# A helical minibinder against a HEPN domain-containing protein

This site on a HEPN domain-containing protein poses a mixed chemical problem. Hydrophobic side chains lie beside acidic ones, and short loops expose stretches of polar backbone. A binder has to cover the greasy surface while offering the neighbouring polar groups something in exchange for the water they lose.

All structures and outcomes described here were predicted by a model, and none was measured in an experiment.

Target sequence: MTTAVDYIASARRHLNDAYILLQSEAKANSGQLFGFCVECGIKAVLVASGVPTDSDGGIPGKHKFRRHMPTLSNHISAFGELIPDGVLARRYFAQLPGLDKLSSWSVEHRYYRETAIPLANLPEWEQAAREVIQMLDQVEADGIFL

Starting binder sequence: SSEEVRLLRQKLAFLERKSRRSARELAAAERAGESPERLERIRDIRRLRRREMRGIRALLRRLTS

The predicted pose of the binder on its target:
């Protein structure tokens, strides 16, 4: 039985599609997908670390970790005790030194005129997404997703 | 508090399940002759979990005594 939510597959798709958009100079939407890649990758590790999911495979809507970046990153710091395998999760999240660079990213950019989006930060958003995918590769190699 | 005890018991139960799974994984990897790097990665994760489980058990004993 497969679920509609698949954070791992979504993270990888968002990175690939972000580069397609970047190649076409569609920087605003590329930047959005870099941020969604990071968010999905973090949620994949949270779920693998024992954070509960609903019947669709997603973190439930009222959960402290059902949030967008950058709030999600803040909540991981503030509510780490809610992560069952928290020591292991924090070890993986330590591989993300660029994560604080998403403080300038927001899902609300999807409503903004392009000149209002801080696209000078696009390279930092890209780097955070690459780091997250590298982290996911390591988590998979460690057998954590099995 | 009773909420703290509940959370700690949930953490411990999850970690115990993961520890049992990883014990089987390590045994299989040893039998298959997998690389020393792979074996040490599994052992390191297991040590990390065992240390955390010991701490949780000690804390639960204090909170429920």
């Amino acid at each position: 039985m497969t679920t509609a939510v698949d954070y791992i597959a979504s993270a990888r798709r968002h990175l690939n599609d972000a580069y397609i958009l970047l190649q076409s100079e569609a920087k605003a939407n590329s930047g959005q997908l870099f941020g969604f890649c990071v968010e999905c990758g973090i949620k994949a590790v949270l779920v693998a670390s024992g954070v509960p999911t609903d019947s669709d495979g997603g973190i439930p809507g009222k959960h402290k970790f059902r949030r967008h970046m950058p709030t999600l990153s803040n909540h991981i710091s503030a509510f780490g005790e809610l992560i069952p395998d928290g020591v292991l999760a924090r070890r993986y999240f330590a591989q993300l030194p660029g994560l604080d660079k998403l403080s300038s990213w927001s899902v609300e950019h999807r409503y903004y005129r392009e000149t209002a989006i801080p696209l000078a930060n696009l390279p930092e958003w890209e780097q955070a997404a690459r780091e997250v995918i590298q982290m996911l590769d390591q988590v998979e190699a460690d057998g954590i997703f099995l | 508090s009773s909420e703290e005890v509940r959370l700690l018991r949930q953490k411990l139960a999850f970690l115990e399940r993961k520890s049992r799974r990883s014990a089987r994984e390590l045994a299989a990897a040893e039998r298959a002759g997998e690389s020393p790097e792979r074996l040490e990665r599994i052992r390191d994760i297991r040590r990390l979990r065992r240390r955390e489980m010991r701490g949780i058990r000690a804390l639960l004993r204090r909170l429920t005594s």

The 65-residue binder met the target with two helices. On the first, Phe14 lay against the target loops carrying Ser49, Gly50, Pro84 and Asp85. On the second, Ile45 and Leu48 covered the area around target Leu88, with salt bridges nearby. Each round mutated the best design so far, called the incumbent, and was judged against it.

## The hydrophobic patch and neighbouring Asp85 on the target

Round 1 changed leucine 48 to tyrosine on the binder's second helix, and the modelled interface deteriorated. Leucine had rested against target Val87 and Leu88, whereas the tyrosine variant could not be placed reliably on the target. A larger ring with a polar tip may fit this aliphatic surface poorly. Leu48 stayed.

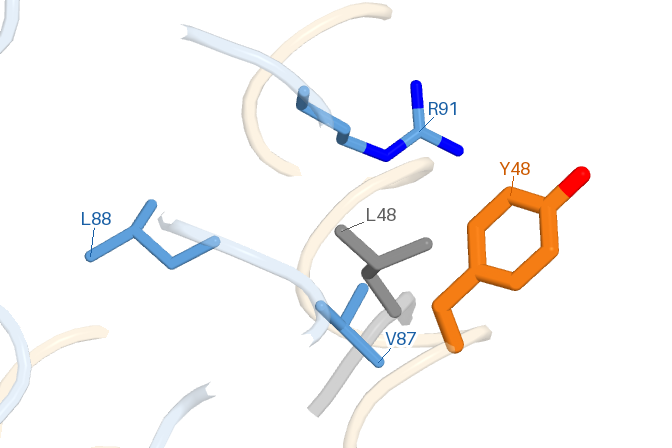
Binder leucine 48 to tyrosine, with the old side chain in gray, the new one in orange, and target Val87, Leu88 and Arg91 in blue. Here and below, any dashes link polar atoms that lie close in one sampled model; the text counts only contacts that most of the models share.

One helical turn away, round 2 took binder isoleucine 45 to leucine, and the modelled interface again deteriorated. Isoleucine had touched target Leu88, Asp142 and Ile144, but the mutant's position was uncertain. The two side chains are isomers that differ in where they branch, so shape probably mattered here as well as hydrophobicity.

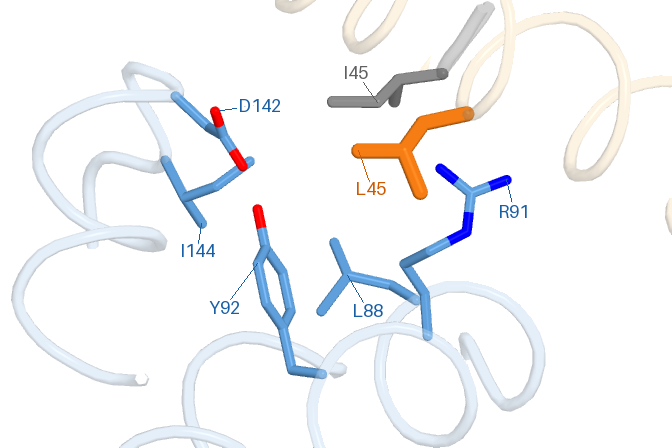
Binder isoleucine 45 to leucine, among target Leu88, Arg91, Tyr92, Asp142 and Ile144.

In round 3, leucine 15 to lysine on the binder's first helix improved the modelled interface. Leucine had pressed a nonpolar side chain against target Asp85. Lysine formed a salt bridge with it, a plausible source of the gain. Elsewhere, binder Lys18 gained a hydrogen bond to the backbone of target Ile144, and binder Arg21 settled against target Leu146. The Lys15 design became the incumbent.

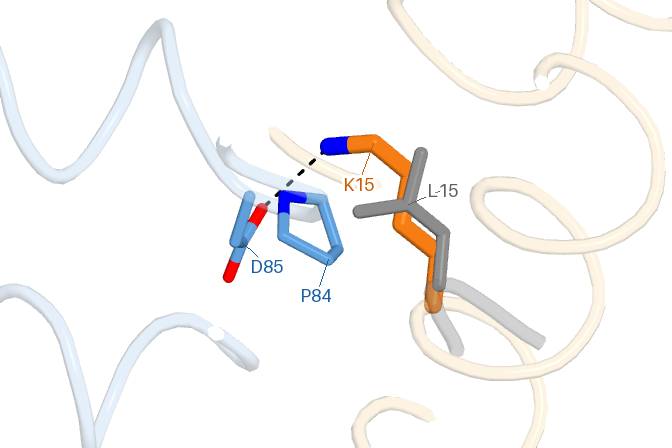
Binder leucine 15 to lysine, beside target Pro84 and Asp85.

Round 4 combined lysine 18 to serine on the binder's first helix with glutamate 52 to leucine on its second. The modelled interface deteriorated sharply, and no dependable complex emerged. Lys18 had bonded to the backbone of target Ile144, which serine may be too short to reach. Glu52 had touched target Val87, although it also sat near the like charge of target Asp85. Either mutation, or both, could have been responsible, and neither was kept.

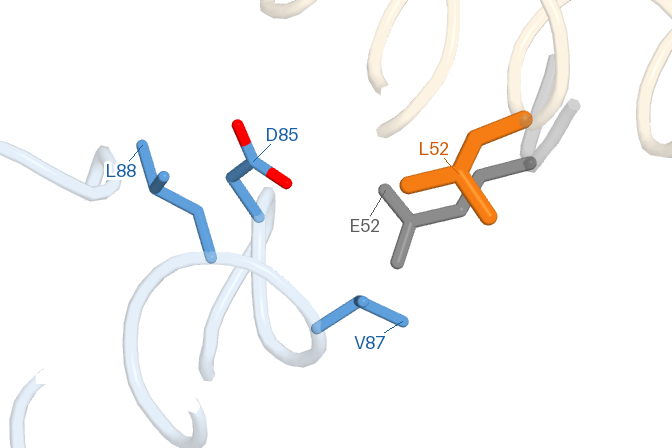
Binder glutamate 52 to leucine, near target Asp85, Val87 and Leu88.

Round 5 changed only binder glutamate 52 to proline, and the modelled interface deteriorated. Proline still touched target Val87 and removed the negative charge near target Asp85. However, binder Leu48 lost its packing against target Val87 and Leu88, and binder Lys18 lost its backbone bond. Proline lacks the amide hydrogen that a helix relies on, so distortion may have outweighed any electrostatic relief.

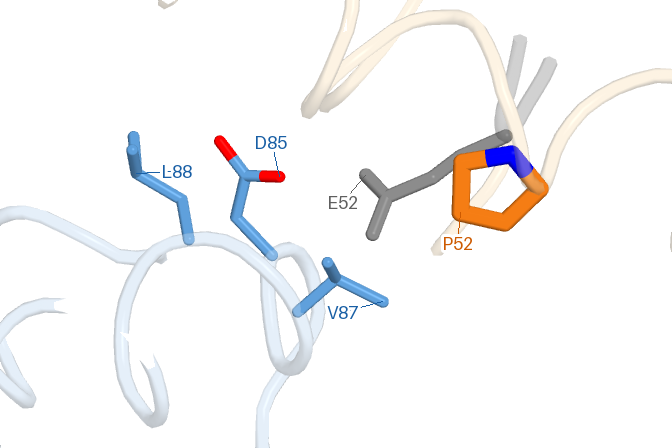
Binder glutamate 52 to proline, near target Asp85, Val87 and Leu88.

With binder isoleucine 45 to tyrosine in round 6, the modelled interface deteriorated severely. Isoleucine had fitted among target Leu88, Asp142 and Ile144, while the tyrosine variant had no trustworthy placement. Together with the leucine result, this suggested a space with strict shape requirements, unsuited to a bulky ring.

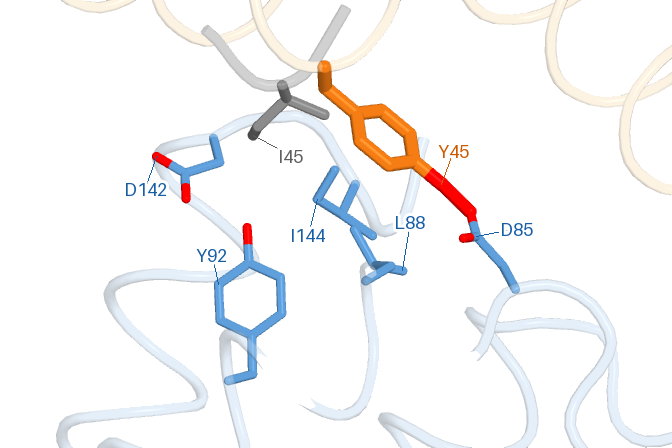
Binder isoleucine 45 to tyrosine, among target Asp85, Leu88, Tyr92, Asp142 and Ile144.

Round 7 mutated arginine 49 to asparagine on the binder's second helix, and the modelled interface deteriorated by a wide margin. Arginine had formed a salt bridge with target Asp85. Asparagine is shorter and neutral, so losing that pairing was a likely cause, although the new complex was too uncertain to inspect. The round 3 design remained the incumbent.

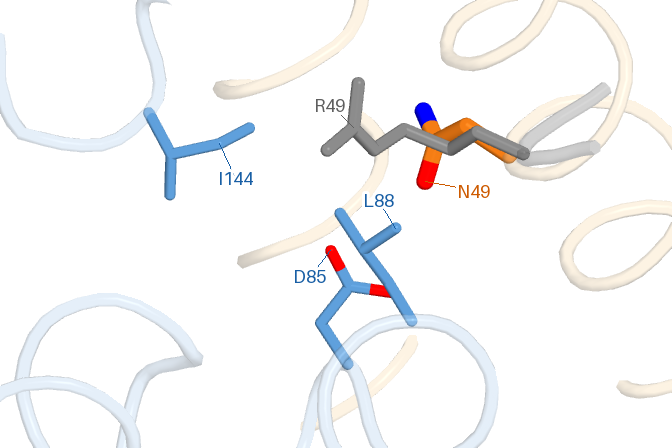
Binder arginine 49 to asparagine, with target Asp85, Leu88 and Ile144.

## Around the target's C-terminal segment

Round 8 changed glutamate 25 to histidine on the binder's first helix, and the modelled interface improved. Glutamate had only grazed target Asp142, Gly143 and Leu146, whereas histidine packed against them. A largely neutral ring can presumably approach an aspartate more comfortably than another carboxylate can. Binder Lys18 also gained a hydrogen bond to the backbone of target Ala48, and binder Arg38 came to rest on target Ala141. His25 was carried forward.

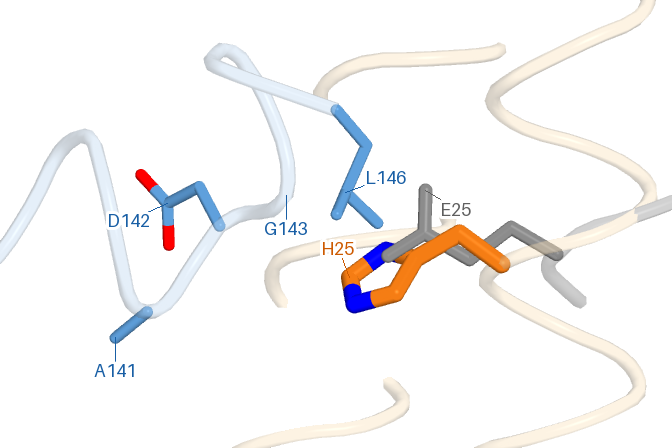
Binder glutamate 25 to histidine, facing target Ala141, Asp142, Gly143 and Leu146.

When round 9 took binder isoleucine 45 to valine, the modelled interface deteriorated. In this incumbent, isoleucine touched target Leu88 and Asp142, and valine did too, so the contacts did not explain the result. Valine keeps the branch near the backbone but is one carbon smaller, and may have filled the space less completely.

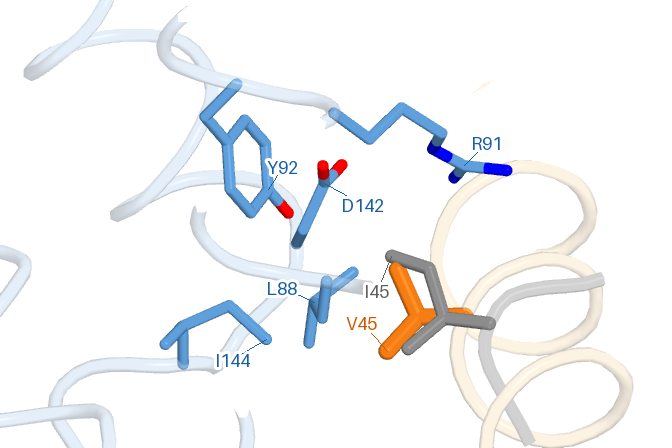
Binder isoleucine 45 to valine, among target Leu88, Arg91, Tyr92, Asp142 and Ile144.

Round 10 paired arginine 21 to alanine on the binder's first helix with arginine 38 to glutamine on its second. The modelled interface improved. Ala21 packed against target Leu146, which the arginine had only brushed. Gln38 kept the contact with target Ala141 and added hydrogen bonds to its backbone and to target Gln138 and Asp142.

Further hydrogen bonds appeared, from binder Lys18 to the backbone of target Leu146 and from binder His25 to that of target Ala141 and Gly143. The smaller side chains may have let this segment settle closer, but the credit could not be divided between them. Both mutations entered the incumbent.

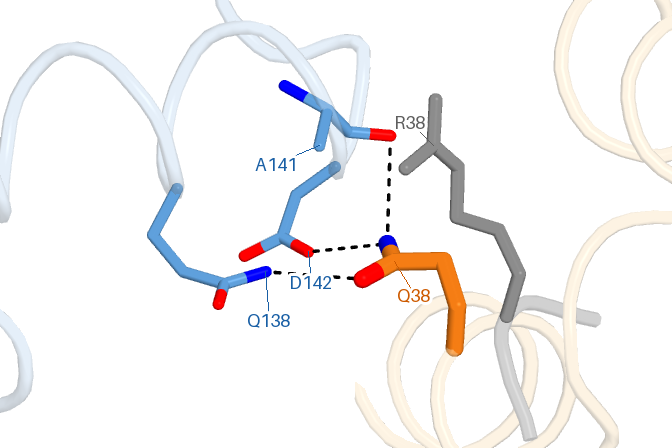
Binder arginine 38 to glutamine, beside target Gln138, Ala141 and Asp142.

In round 11, binder glutamine 38 to tyrosine made the modelled interface deteriorate. Tyrosine retained the packing and backbone bond at target Ala141, but not the bonds to target Gln138 and Asp142. Binder Lys18 and His25 also lost some of their backbone bonds, and new packing between binder Arg41 and target Asp142 evidently did not compensate. Glutamine's compact amide seemed better matched to this polar cluster.

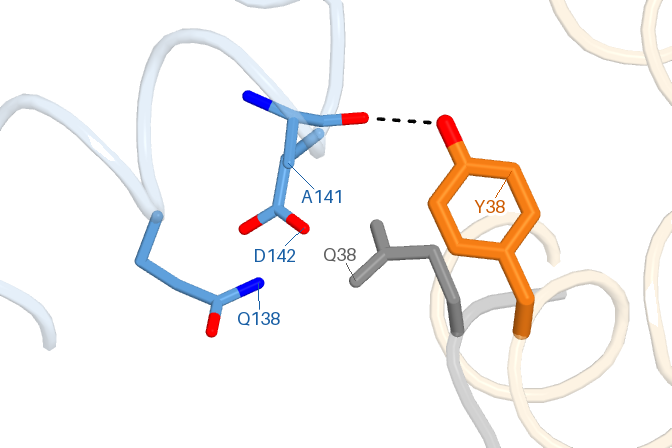
Binder glutamine 38 to tyrosine, beside target Gln138, Ala141 and Asp142.

## The target loops at Gly50 and Pro84

Round 12 changed phenylalanine 14 to tyrosine on the binder's first helix, and the modelled interface deteriorated. Both rings lay against target Ser49, Gly50, Pro84 and Asp85, and tyrosine added hydrogen bonds to the backbone of target Ala48 and Gly50. The contacts therefore left the outcome unexplained. One possibility is that stripping water from the hydroxyl cost more than its new bonds returned.

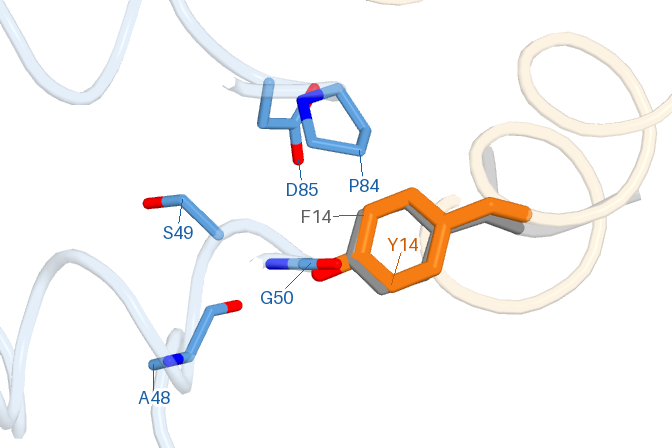
Binder phenylalanine 14 to tyrosine, with target Ala48, Ser49, Gly50, Pro84 and Asp85.

A turn earlier on the same helix, lysine 11 to arginine in round 13 left the modelled interface essentially unchanged. Arginine preserved the contact with target Pro84 and added a hydrogen bond to the backbone of target Glu81. At the edge of an interface, competition from water may make such a bond worth little. The incumbent kept Lys11.

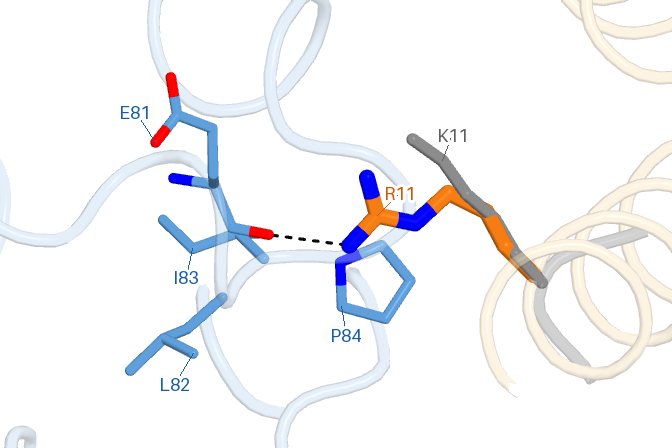
Binder lysine 11 to arginine, alongside target Glu81, Leu82, Ile83 and Pro84.

After binder phenylalanine 14 to glutamine in round 14, the modelled interface deteriorated. Where the ring had packed against both loops, glutamine merely skimmed target Ser49, Gly50 and Pro84. Binder Lys18 also lost its bond to the backbone of target Leu146. Taken with the tyrosine result, this pointed to a preference for a broad, wholly nonpolar side chain.

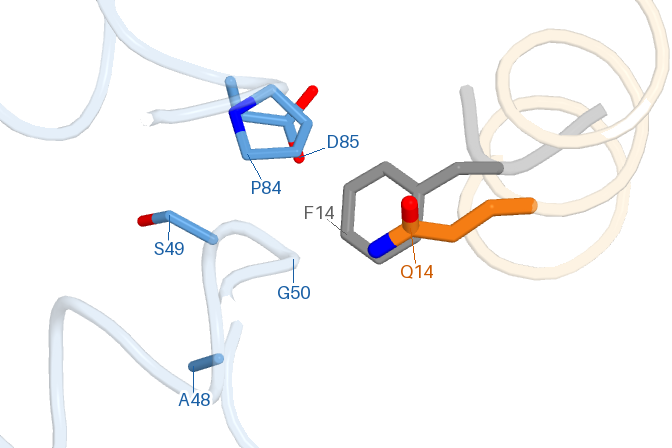
Binder phenylalanine 14 to glutamine, with target Ala48, Ser49, Gly50, Pro84 and Asp85.

## The two acidic flanks of the site

Round 15 mutated binder histidine 25 to tyrosine, and the modelled interface held about level. Tyrosine covered target Asp142, Gly143 and Leu146 as histidine had, and also leaned on target Ala141. Its hydrogen bonds to the target backbone went to Glu140 and Ala141, where histidine's had gone to Ala141 and Gly143. Either polar ring appeared able to serve, and His25 stayed.

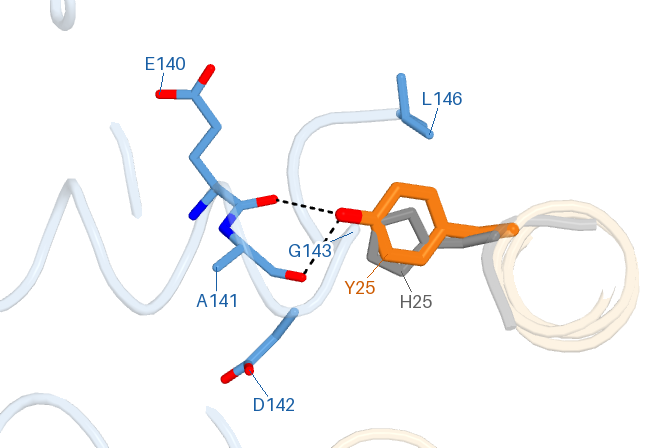
Binder histidine 25 to tyrosine, facing target Glu140, Ala141, Asp142, Gly143 and Leu146.

In round 16, binder lysine 15 to tryptophan caused the modelled interface to deteriorate. Lysine had paired with target Asp85 and bonded to the backbone of target Pro84, while tryptophan found no lasting partner. Binder Lys18 lost its bond to target Ala48, and binder Ile45 lost touch with target Ile144. As with the original leucine, hydrophobic bulk seemed a poor substitute for positive charge.

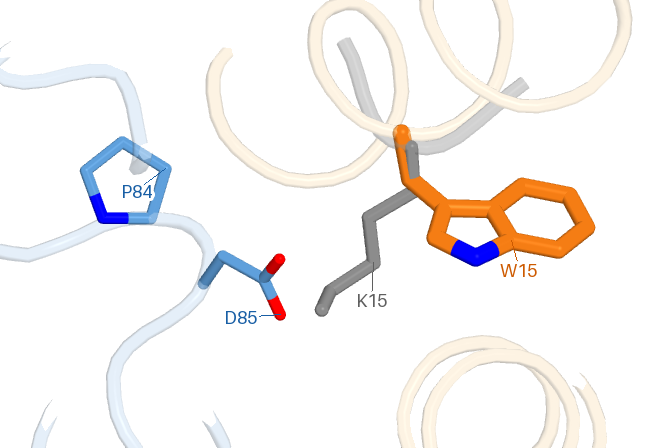
Binder lysine 15 to tryptophan, beside target Pro84 and Asp85.

Round 17 changed binder histidine 25 to glutamate, restoring the starting residue, and the modelled interface deteriorated greatly. Glutamate touched only target Gly143, giving up histidine's backbone bonds and wider packing. Binder Lys18 lost its bond to target Leu146, and binder Ile45 again parted from target Ile144. This agreed with round 8: a negative charge was probably unwelcome near target Asp142 and the surrounding backbone carbonyls.

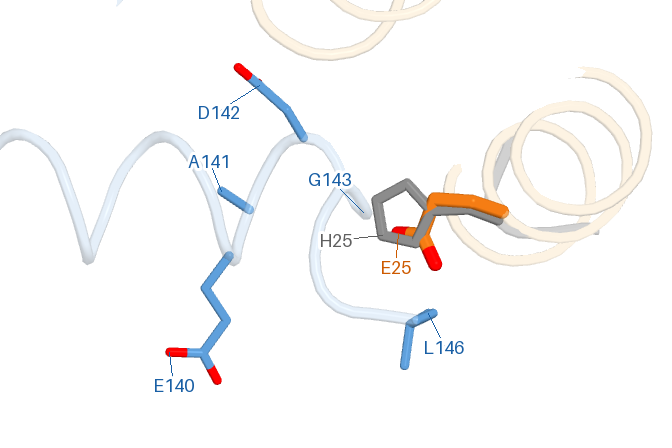
Binder histidine 25 to glutamate, facing target Glu140, Ala141, Asp142, Gly143 and Leu146.

With binder glutamine 38 to isoleucine in round 18, the modelled interface deteriorated. Glutamine had engaged target Gln138, Ala141 and Asp142, but isoleucine made no consistent contact with the target. Its side chain cannot form hydrogen bonds, so the result supported the reading from round 11 that the amide was useful here.

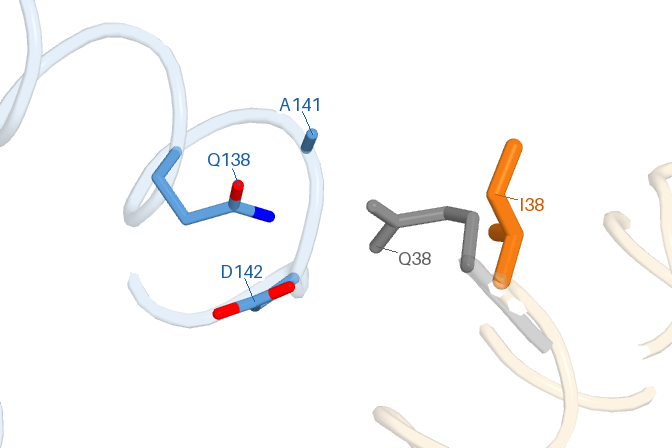
Binder glutamine 38 to isoleucine, beside target Gln138, Ala141 and Asp142.

Round 19 took binder lysine 11 to isoleucine, with no appreciable change in the modelled interface. Isoleucine rested on target Pro84, as lysine had, and also reached target Leu82. Since lysine, arginine and isoleucine fared alike, charge seemed unimportant at this position. The incumbent was retained.

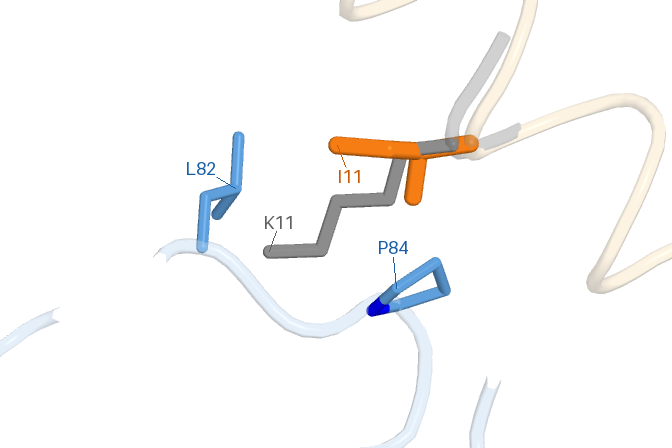
Binder lysine 11 to isoleucine, alongside target Leu82 and Pro84.

## The interface as a whole

The best design in the series was the incumbent from round 10, whose modelled interface was greatly improved over the start and was predicted with confidence. It carried leucine 15 to lysine, arginine 21 to alanine, glutamate 25 to histidine and arginine 38 to glutamine.

Final binder sequence: SSEEVRLLRQKLAFKERKSRASARHLAAAERAGESPEQLERIRDIRRLRRREMRGIRALLRRLTS

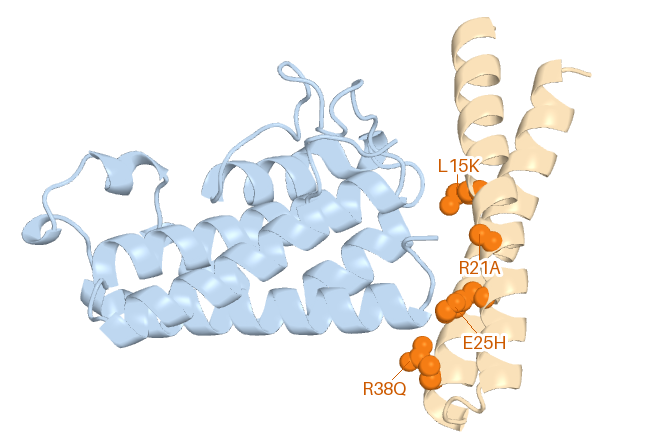
The whole final complex, with the target in pale blue, the binder in pale orange, and side chains that differ from the start as orange spheres.

Against this target, the predictions favored closely fitted nonpolar side chains in the middle of the interface. Binder Phe14 covered the loops at target Gly50 and Pro84, while binder Ile45 and Leu48 together covered target Val87, Leu88 and Ile144. Every replacement tried at these positions fared worse, even conservative ones.

Around them, the predictions favored positive charge at binder positions 15 and 49, facing target Asp85. Along the target's C-terminal segment, they favored a hydrogen-bonding ring, histidine or tyrosine, at binder position 25 and a glutamine amide at 38. Binder Lys18 bonded to exposed target backbone and binder Ala21 sat against target Leu146, although neither position was tested alone. Binder position 11 tolerated both charged and nonpolar side chains.

The predictions argued most strongly against an acid at binder position 25, a bulky ring at 45 and a short neutral residue at 49. They also disfavored proline within the helix at 52 and hydrophobic residues at 15 or 38. An extra hydrogen bond was not enough by itself: the favored side chains matched the shape and charge of the surface they covered.